# Computed substitutions at an antibody interface with a HicA family toxin

## The covered surface

The antibody Fv, made of VH and VL, covered a largely helical face of a HicA family toxin from Actinomycetes. One part of this face was rich in lysine, arginine and histidine, and another offered leucine, alanine and serine. HicA toxins belong to type II toxin-antitoxin systems, in which a protein antitoxin restrains the toxin.

Target sequence: MPVPSQPAHLSKHQRSTLRQIFQHPAGHNIGWRAVLSLLAAVGSAEERHDGKVAVTIGAQTEYFEPPRHKDITTQAVVNLRRMLTQTGYRADAAKPPAGSAP

Starting VH and VL: VH: QVQLVQSGAELKKPGASVKLSCKASGYTFTDSVISWVKQATGQGLEWIGEIWIEDDDTYYNEKFKGRATLTADKSTSTAYMELRSLRSEDSAVYFCARDPMESDDTIWGTGTTVTVSS VL: DIQMTQSPSSLSASVGDRVTITCKASDHIFGDLAWYQQKPGQAPRLLISGASTLHTGVPSRFSGSGTGKDYTLTISSLQPEDFATYYCQQSHRGPSTFGGGTKVEIK

Modelled complex:
Amino acid sequence: MPVPSQPAHLSKHQRSTLRQIFQHPAGHNIGWRAVLSLLAAVGSAEERHDGKVAVTIGAQTEYFEPPRHKDITTQAVVNLRRMLTQTGYRADAAKPPAGSAP
Amino acid sequence: QVQLVQSGAELKKPGASVKLSCKASGYTFTDSVISWVKQATGQGLEWIGEIWIEDDDTYYNEKFKGRATLTADKSTSTAYMELRSLRSEDSAVYFCARDPMESDDTIWGTGTTVTVSS
Amino acid sequence: DIQMTQSPSSLSASVGDRVTITCKASDHIFGDLAWYQQKPGQAPRLLISGASTLHTGVPSRFSGSGTGKDYTLTISSLQPEDFATYYCQQSHRGPSTFGGGTKVEIK
């Protein structure tokens, strides 16, 4: 079975979302739909029975509430930034690091 | 004023190569992605590939990979597409399009007609 | 690759009609969809980005909607200048792909 772990090319919008997550200050208008799109490339998102979403990036899983409005909260941005950083993504990352999961 | 000015029409024989240019003005060249799109006469649009100007990263439609090469010259704000081993079905208008990194305000070039005939 | 199935391939309508064009993606594209208008001999012109964001200078009779795999361009009251071919484009996953186009003919 081929190894599915080869880095995927990020789309322009996925790359833009990644940059927005790393920008300072936190609290940018980052849409939940854009985050789900980015997660399709760098990790996964799985809806739970309780309505929360299990977000996995590398070996880390965190639970997020889908936003009441279309944009994620500042705290969600901070959490995603930390998870991405621990996996090797950076503020100017245009490409996934070597060995990133699809 | 954002503009993409493309090179003039090309007449080529099968087996030849062509290198098309796309000169940008009116914006910061490195803050964009340049895409190339083929449109054969009376046909739809087909994405060839893109070049990320800041990083020089290129991505190709597999259909054109191995024959198309995308490059850019930052000093002249010009993107290029070279298409090798031309065939009659490569006869088309070729567009470049600029996608800014920070918005969705796509601007298209004027197009270059390539005619490949025996 | 993500295939974009655009329908109809052509239509005829009268001035003032409501026109609806659809694009269906073969996989989820998360709203990463643009709509373009192309008149003969011209480059495509951006109408809608992000599935629903009207591009500056585009008349408000144009609107876009959709989620997941199913997206729609609507012209609420067709005008004579709207004679053109319309294309959708997904840019969620490389290679970027276009729908086959919809030729809108007046009358």
């Amino acid at each position: 079975m081929p190894v599915p772990s080869q880095p995927a090319h990020l789309s322009k919008h996925q790359r833009s979302t990644l940059r927005q997550i790393f920008q300072h200050p936190a609290g940018h208008n980052i849409g939940w739909r854009a985050v789900l799109s980015l997660l399709a490339a760098v990790g996964s998102a799985e809806e739970r029975h309780d309505g929360k979403v299990a977000v996995t990036i590398g070996a880390q899983t965190e639970y997020f509430e889908p936003p009441r409005h279309k944009d994620i909260t500042t705290q969600a941005v901070v959490n995603l930034r930390r998870m991405l950083t621990q996996t090797g993504y950076r503020a100017d990352a245009a490409k996934p690091p070597a060995g990133s999961a699809p | 004023q954002v503009q993409l000015v493309q090179s003039g029409a090309e007449l080529k024989k099968p087996g030849a190569s062509v290198k098309l240019s796309c000169k940008a003005s009116g914006y910061t060249f490195t803050d964009s992605v340049i895409s190339w799109v083929k449109q054969a006469t009376g046909q739809g649009l087909e994405w060839i590939g893109e070049i990320w100007i800041e990083d020089d990263d290129t991505y190709y439609n597999e259909k054109f990979k191995g024959r198309a090469t995308l490059t850019a010259d930052k000093s002249t704000s010009t993107a290029y597409m070279e298409l090798r081993s031309l065939r009659s079905e490569d006869s088309a208008v070729y567009f470049c399009a600029r996608d800014p990194m920070e918005s969705d305000d796509t601007i298209w070039g004027t197009g270059t007609t390539v005619t490949v005939s025996s | 690759d993500i295939q974009m199935t655009q329908s109809p391939s052509s239509l005829s309508a009268s001035v003032g009609d409501r026109v609806t064009i659809t694009c269906k993606a073969s996989d989820h594209i998360f709203g990463d969809l643009a709509w373009y208008q192309q008149k003969p001999g011209q480059a495509p012109r951006l109408l809608i980005s992000g599935a629903s964001t009207l591009h500056t200078g585009v008349p408000s009779r144009f609107s876009g909607s959709g989620t997941g795999k199913d997206y729609t361009l609507t012209i609420s009251s067709l005008q004579p200048e709207d004679f053109a071919t319309y294309y959708c484009q997904q840019s969620h996953r490389g290679p970027s792909t276009f729908g086959g186009g919809t030729k809108v003919e007046i009358k």

Residues are numbered sequentially along each chain. Every structure and every outcome below was computed; no binding measurement supports them.

In the starting model, VH lay over the basic part of the target. VH W52 packed against target S11, K12 and R15, while VH D55 and D57 formed salt bridges with target R15. VH D104 paired with target K12. VL lay over the less charged part, where F30 packed against target L36, S37 and A40, and D32 contacted target H13. This design was the first parent. Each variant was compared with the parent current at the time, and replaced it only if it ranked better.

## VH W52D

This substitution in CDR-H2 exchanged a large aromatic side chain for a small acidic one. It was predicted to be damaging, so the parent was kept. W52 had packed against target S11, K12 and R15, whereas D52 could not be placed with confidence in the model. An acid might seem suited to two basic neighbours, but it probably could not replace the lost aromatic surface.

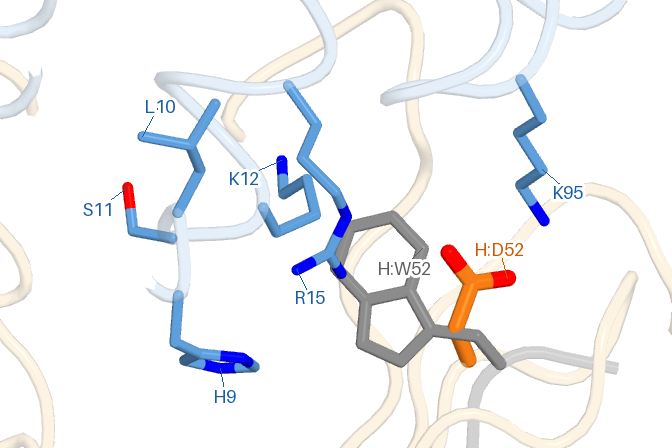
Close-up of VH W52D with target H9, L10, S11, K12, R15 and K95; the old side chain is gray, the new one orange and the target's residues blue. Only one of the repeated predictions is pictured each time, with dashes for its possible hydrogen bonds; the discussion ignores those that don't recur across predictions.

## VH P100Q

In CDR-H3, proline gave way to the polar, more flexible glutamine. The change was predicted to be tolerated, with no clear gain or loss, and the parent stayed in place. The backbone of residue 100 hydrogen-bonded to target K12 both before and after. Elsewhere, VH D55 lost its salt bridge with target R15 and VH Y59 its hydrogen bond to target H9, while Y59 packed on R15 and VH E102 gained a salt bridge with target R19. The preserved backbone contact may explain why the side chain mattered little.

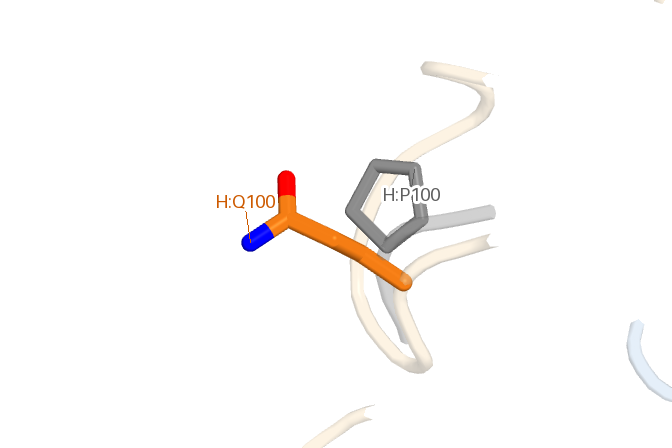
Close-up of VH P100Q, with no target residue close enough to be drawn.

## VL F30Y

This CDR-L1 substitution added a hydroxyl group to an aromatic ring. It was predicted to be advantageous, and the variant became the new parent. Y30 kept the packing of F30 against target L36, S37 and A40, and the only other listed change was the loss of the hydrogen bond from VH Y59 to target H9. The contacts therefore do not account for the predicted gain.

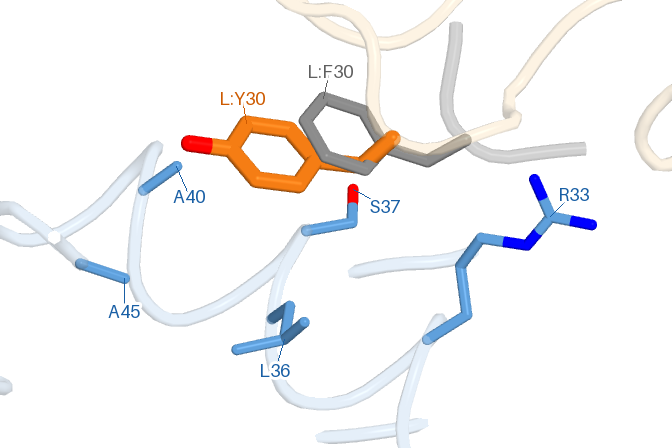
Close-up of VL F30Y with target R33, L36, S37, A40 and A45.

## VH W52F

Position 52 was revisited, this time with a smaller aromatic side chain in place of tryptophan. Predicted affinity rose, and F52 was carried forward. The phenylalanine still packed against target K12 and R15 but no longer against S11. An aromatic surface over the two basic side chains appears to be what this site needs, although the contacts do not show why the smaller ring ranked higher.

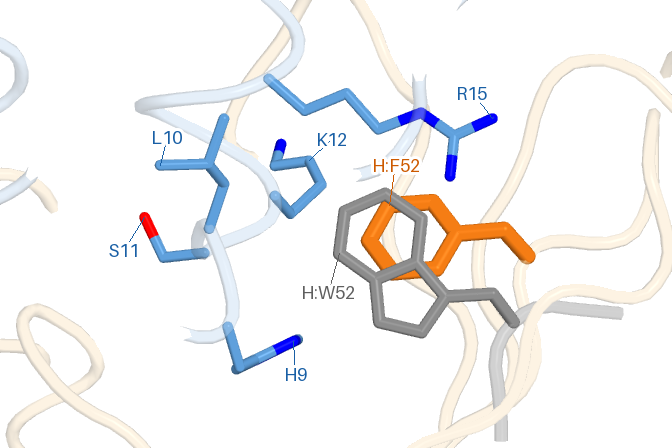
Close-up of VH W52F with target H9, L10, S11, K12 and R15.

## VL D32F

Here an acidic residue of CDR-L1 was replaced by a nonpolar aromatic one. The substitution was predicted to be advantageous and entered the parent. D32 had hydrogen-bonded to target H13 and packed on it; F32 packed on H13 and also reached target A34 and S37.

Nearby contacts were rearranged. VL S91 gained a hydrogen bond to target H13, and the backbone of VL H92 gained one to target S11. In exchange, H92 lost its bond to target Q14, the backbone of VL Y30 lost one to target R33, and VH D99 no longer packed on target K12. A broader nonpolar surface probably suited this spot better than a small charged group.

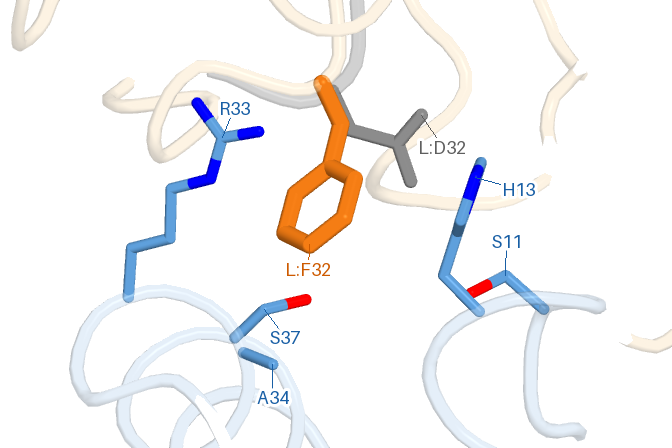
Close-up of VL D32F with target S11, H13, R33, A34 and S37.

## VH E102A

This CDR-H3 variant cut a charged side chain back to a methyl group. It was predicted to be tolerated, leaving the parent unchanged. E102 had hydrogen-bonded to target S16, and A102 kept only a marginal contact with that residue. The lost polar contact was apparently worth little in this setting.

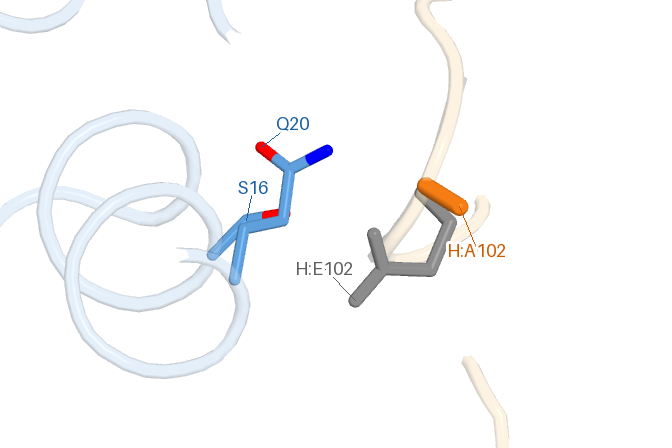
Close-up of VH E102A with target S16 and Q20.

## VL Y30M

At VL position 30, the aromatic ring was exchanged for the flexible, nonpolar chain of methionine. Predicted affinity fell, and the parent was retained. M30 packed against target L36 and S37, just as Y30 had, but the backbone hydrogen bond from VL H92 to target S11 disappeared. Since nonpolar packing was maintained, the flat aromatic ring itself may have mattered here.

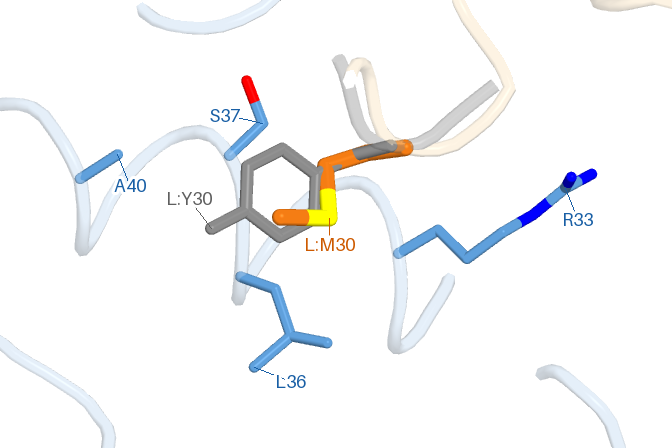
Close-up of VL Y30M with target R33, L36, S37 and A40.

## VL Y30F

This variant removed the hydroxyl group at position 30 while keeping the ring, restoring the starting residue in the newer parent. The predicted ranking was essentially unchanged, so Y30 remained. Both side chains packed against target L36 and S37. The hydroxyl thus seemed dispensable once F52 and F32 were present, even though its addition had ranked better earlier; the contacts do not explain that difference.

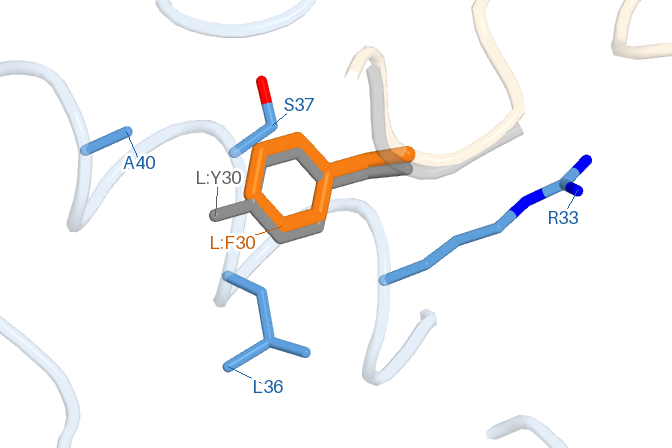
Close-up of VL Y30F with target R33, L36, S37 and A40.

## VH D99E

Lengthening this CDR-H3 acid by one carbon was predicted to be neutral, and the parent was not replaced. D99 had made only a marginal contact with target K12, whereas E99 packed on K12 and formed a salt bridge with it. Because VH D104 already paired with K12 in the parent, a second acid may have added little.

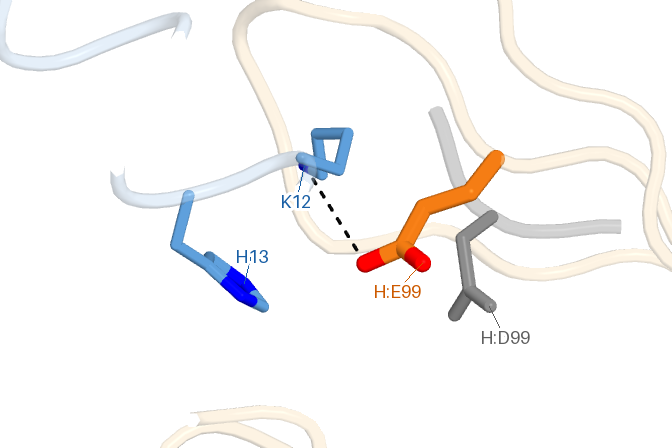
Close-up of VH D99E with target K12 and H13.

## VH S103G

Glycine replaced serine in CDR-H3, deleting the side chain. No meaningful change in predicted affinity followed, and S103 was kept. The residue's backbone hydrogen-bonded to target K12 in both models, and VL Y30 additionally packed on target R33. As at position 100, a contact made by the backbone could persist without the original side chain.

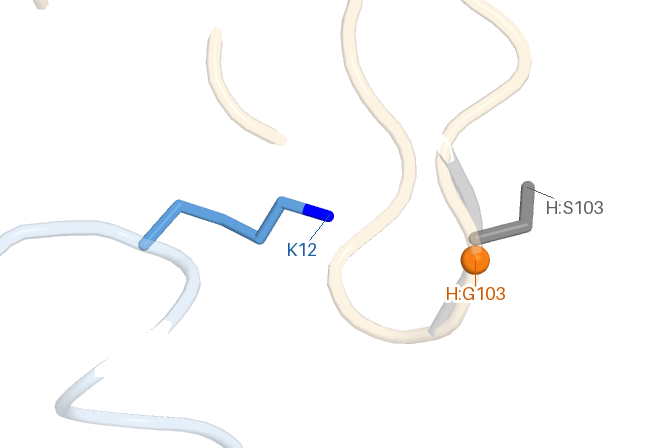
Close-up of VH S103G with target K12.

## VH Y59S

A large aromatic residue of CDR-H2 became a small polar one. This was predicted to be tolerated, and the parent stood. Y59 had packed on target H9, and S59 still did; VH D31 also gained a salt bridge with target R19. The ring was probably not essential at this position.

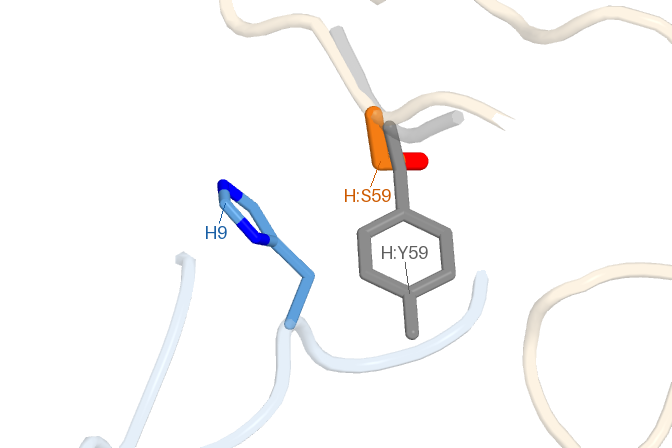
Close-up of VH Y59S with target H9.

## VL G50E

In CDR-L2, glycine was replaced by a longer, acidic side chain. The outcome was predicted to be neutral, with no change of parent. G50 had only a marginal contact with target R33, and E50 made equally slight contacts with R33 and target H13. Negative charge near a basic residue appears to have counted for little without a firm contact.

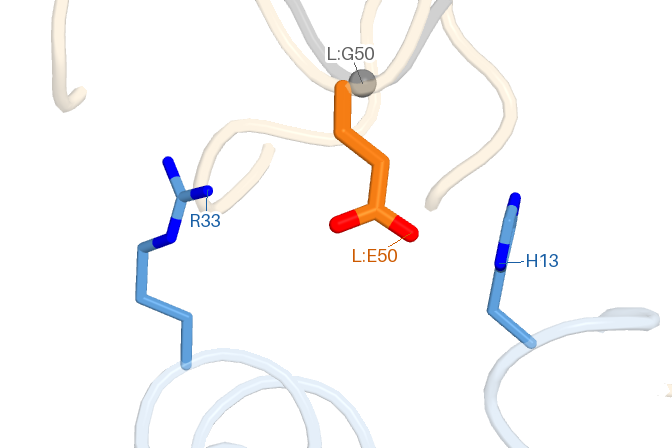
Close-up of VL G50E with target H13 and R33.

## VL F32W

The ring at VL position 32 was enlarged from phenylalanine to tryptophan. Predicted affinity stayed about level, and F32 was retained. W32 packed on target H13 and A34, as F32 had, and exchanged packing on target S37 for a hydrogen bond to it. Either aromatic residue seemed able to cover this patch.

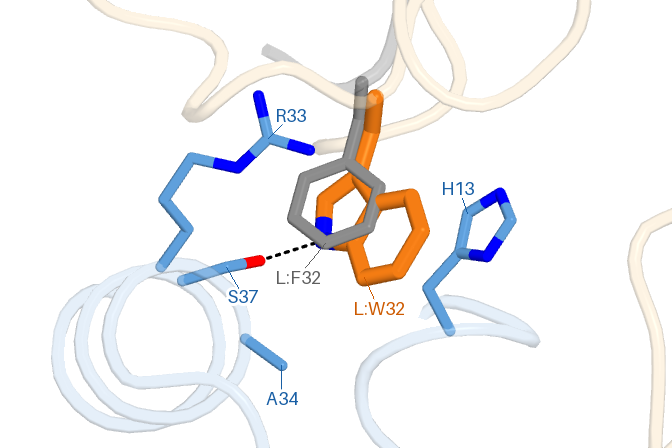
Close-up of VL F32W with target H13, R33, A34 and S37.

## VH Y59T

Threonine, small and polar, was the second replacement examined at VH position 59. It was predicted to be tolerated, and Y59 stayed in the parent. Packing on target H9 shrank to a marginal contact. Together with the serine variant, this suggests that the contact with H9 contributed little.

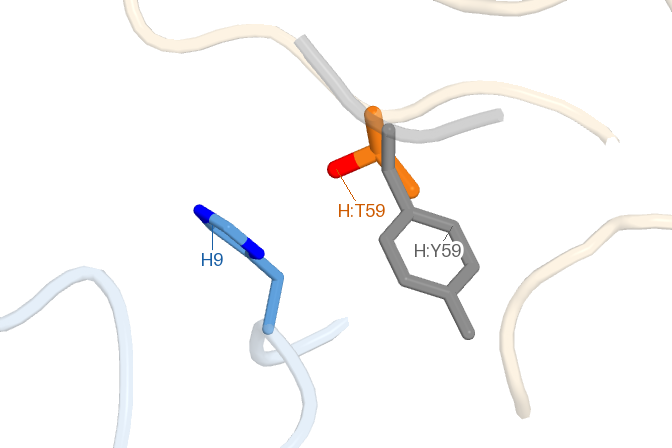
Close-up of VH Y59T with target H9.

## VH D55H

This CDR-H2 substitution removed a negative charge facing a basic part of the target. Even so, it was predicted to be neutral, and the parent was unchanged. D55 had formed a salt bridge with target R15; H55 lay only marginally near target D92. VH D31 gained a salt bridge with target R19, which may have offset the loss.

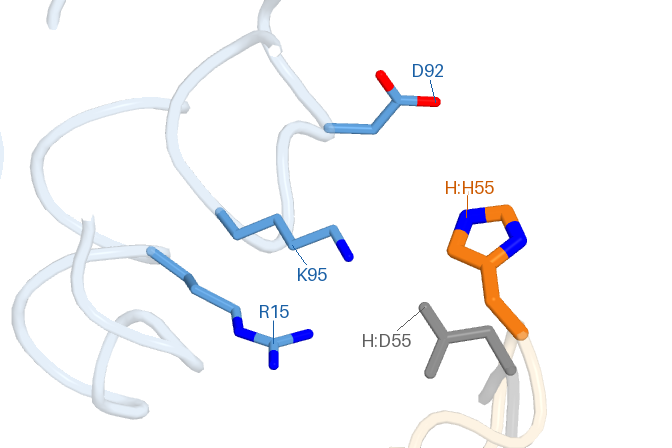
Close-up of VH D55H with target R15, D92 and K95.

## VH D104N

Asparagine replaced aspartate in CDR-H3, removing the charge at nearly constant size. The variant was predicted to be tolerated and did not displace the parent. D104 had formed a salt bridge with target K12 and a hydrogen bond to target H13, while N104 had only marginal contact with both. Other contacts to K12, including those from the VH backbone, may have cushioned the loss.

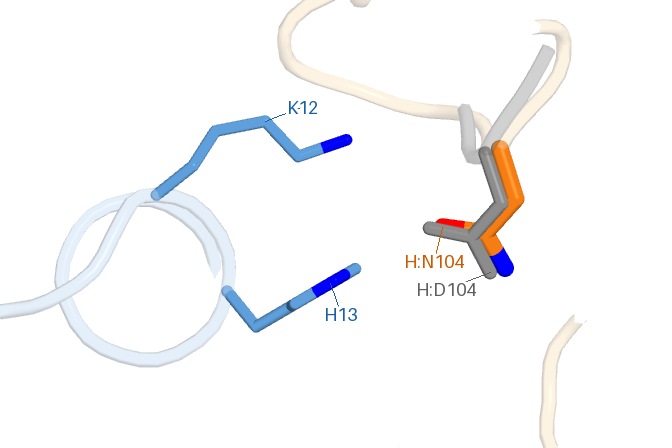
Close-up of VH D104N with target K12 and H13.

## The best design

The overall best design combined VH W52F with VL F30Y/D32F. Its predicted affinity was far above that of the starting design, and its interface was modelled with confidence.

Final VH and VL: VH: QVQLVQSGAELKKPGASVKLSCKASGYTFTDSVISWVKQATGQGLEWIGEIFIEDDDTYYNEKFKGRATLTADKSTSTAYMELRSLRSEDSAVYFCARDPMESDDTIWGTGTTVTVSS VL: DIQMTQSPSSLSASVGDRVTITCKASDHIYGFLAWYQQKPGQAPRLLISGASTLHTGVPSRFSGSGTGKDYTLTISSLQPEDFATYYCQQSHRGPSTFGGGTKVEIK

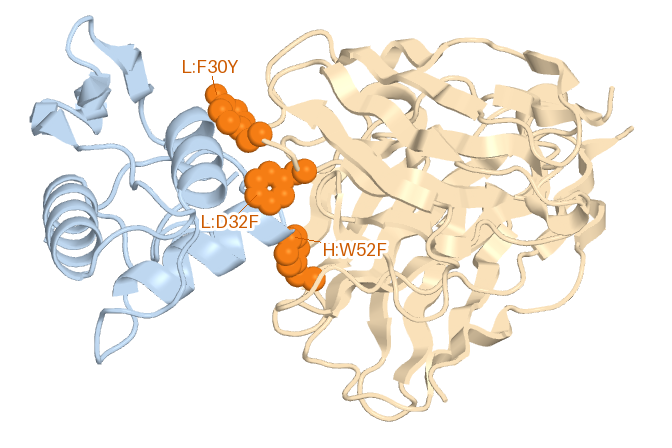
The whole final complex, with the target pale blue, the binder pale orange and the side chains that differ from the start shown as orange spheres.

## What this target wants from a binder

The predictions favored aromatic residues at three positions. VH 52 needed a ring over target K12 and R15: phenylalanine ranked above tryptophan, and aspartate was damaging despite its complementary charge. VL 32 favored phenylalanine over aspartate against target H13, A34 and S37, with tryptophan about equal. VL 30 called for an aromatic ring beside target L36 and S37. Methionine was worse there, while the value of tyrosine over phenylalanine remained uncertain, because it appeared in the starting design but not in the later parent.

The acidic residues of VH matched the basic target surface, yet no single salt bridge or hydrogen bond proved decisive. Changes at VH 55, 102 and 104 removed such contacts without a clear predicted cost, and the added salt bridge at VH 99 brought no clear benefit. These were single substitutions, so they do not show that several acids could be removed together. VH 100 and 103 tolerated new side chains while their backbone bonds to target K12 persisted, and VH 59 and VL 50 were similarly permissive.

For this surface, the predictions favored securing the aromatic contacts first. They advised against placing a small acid at VH 52 or a flexible aliphatic chain at VL 30, and against expecting an extra charged contact to raise affinity by itself.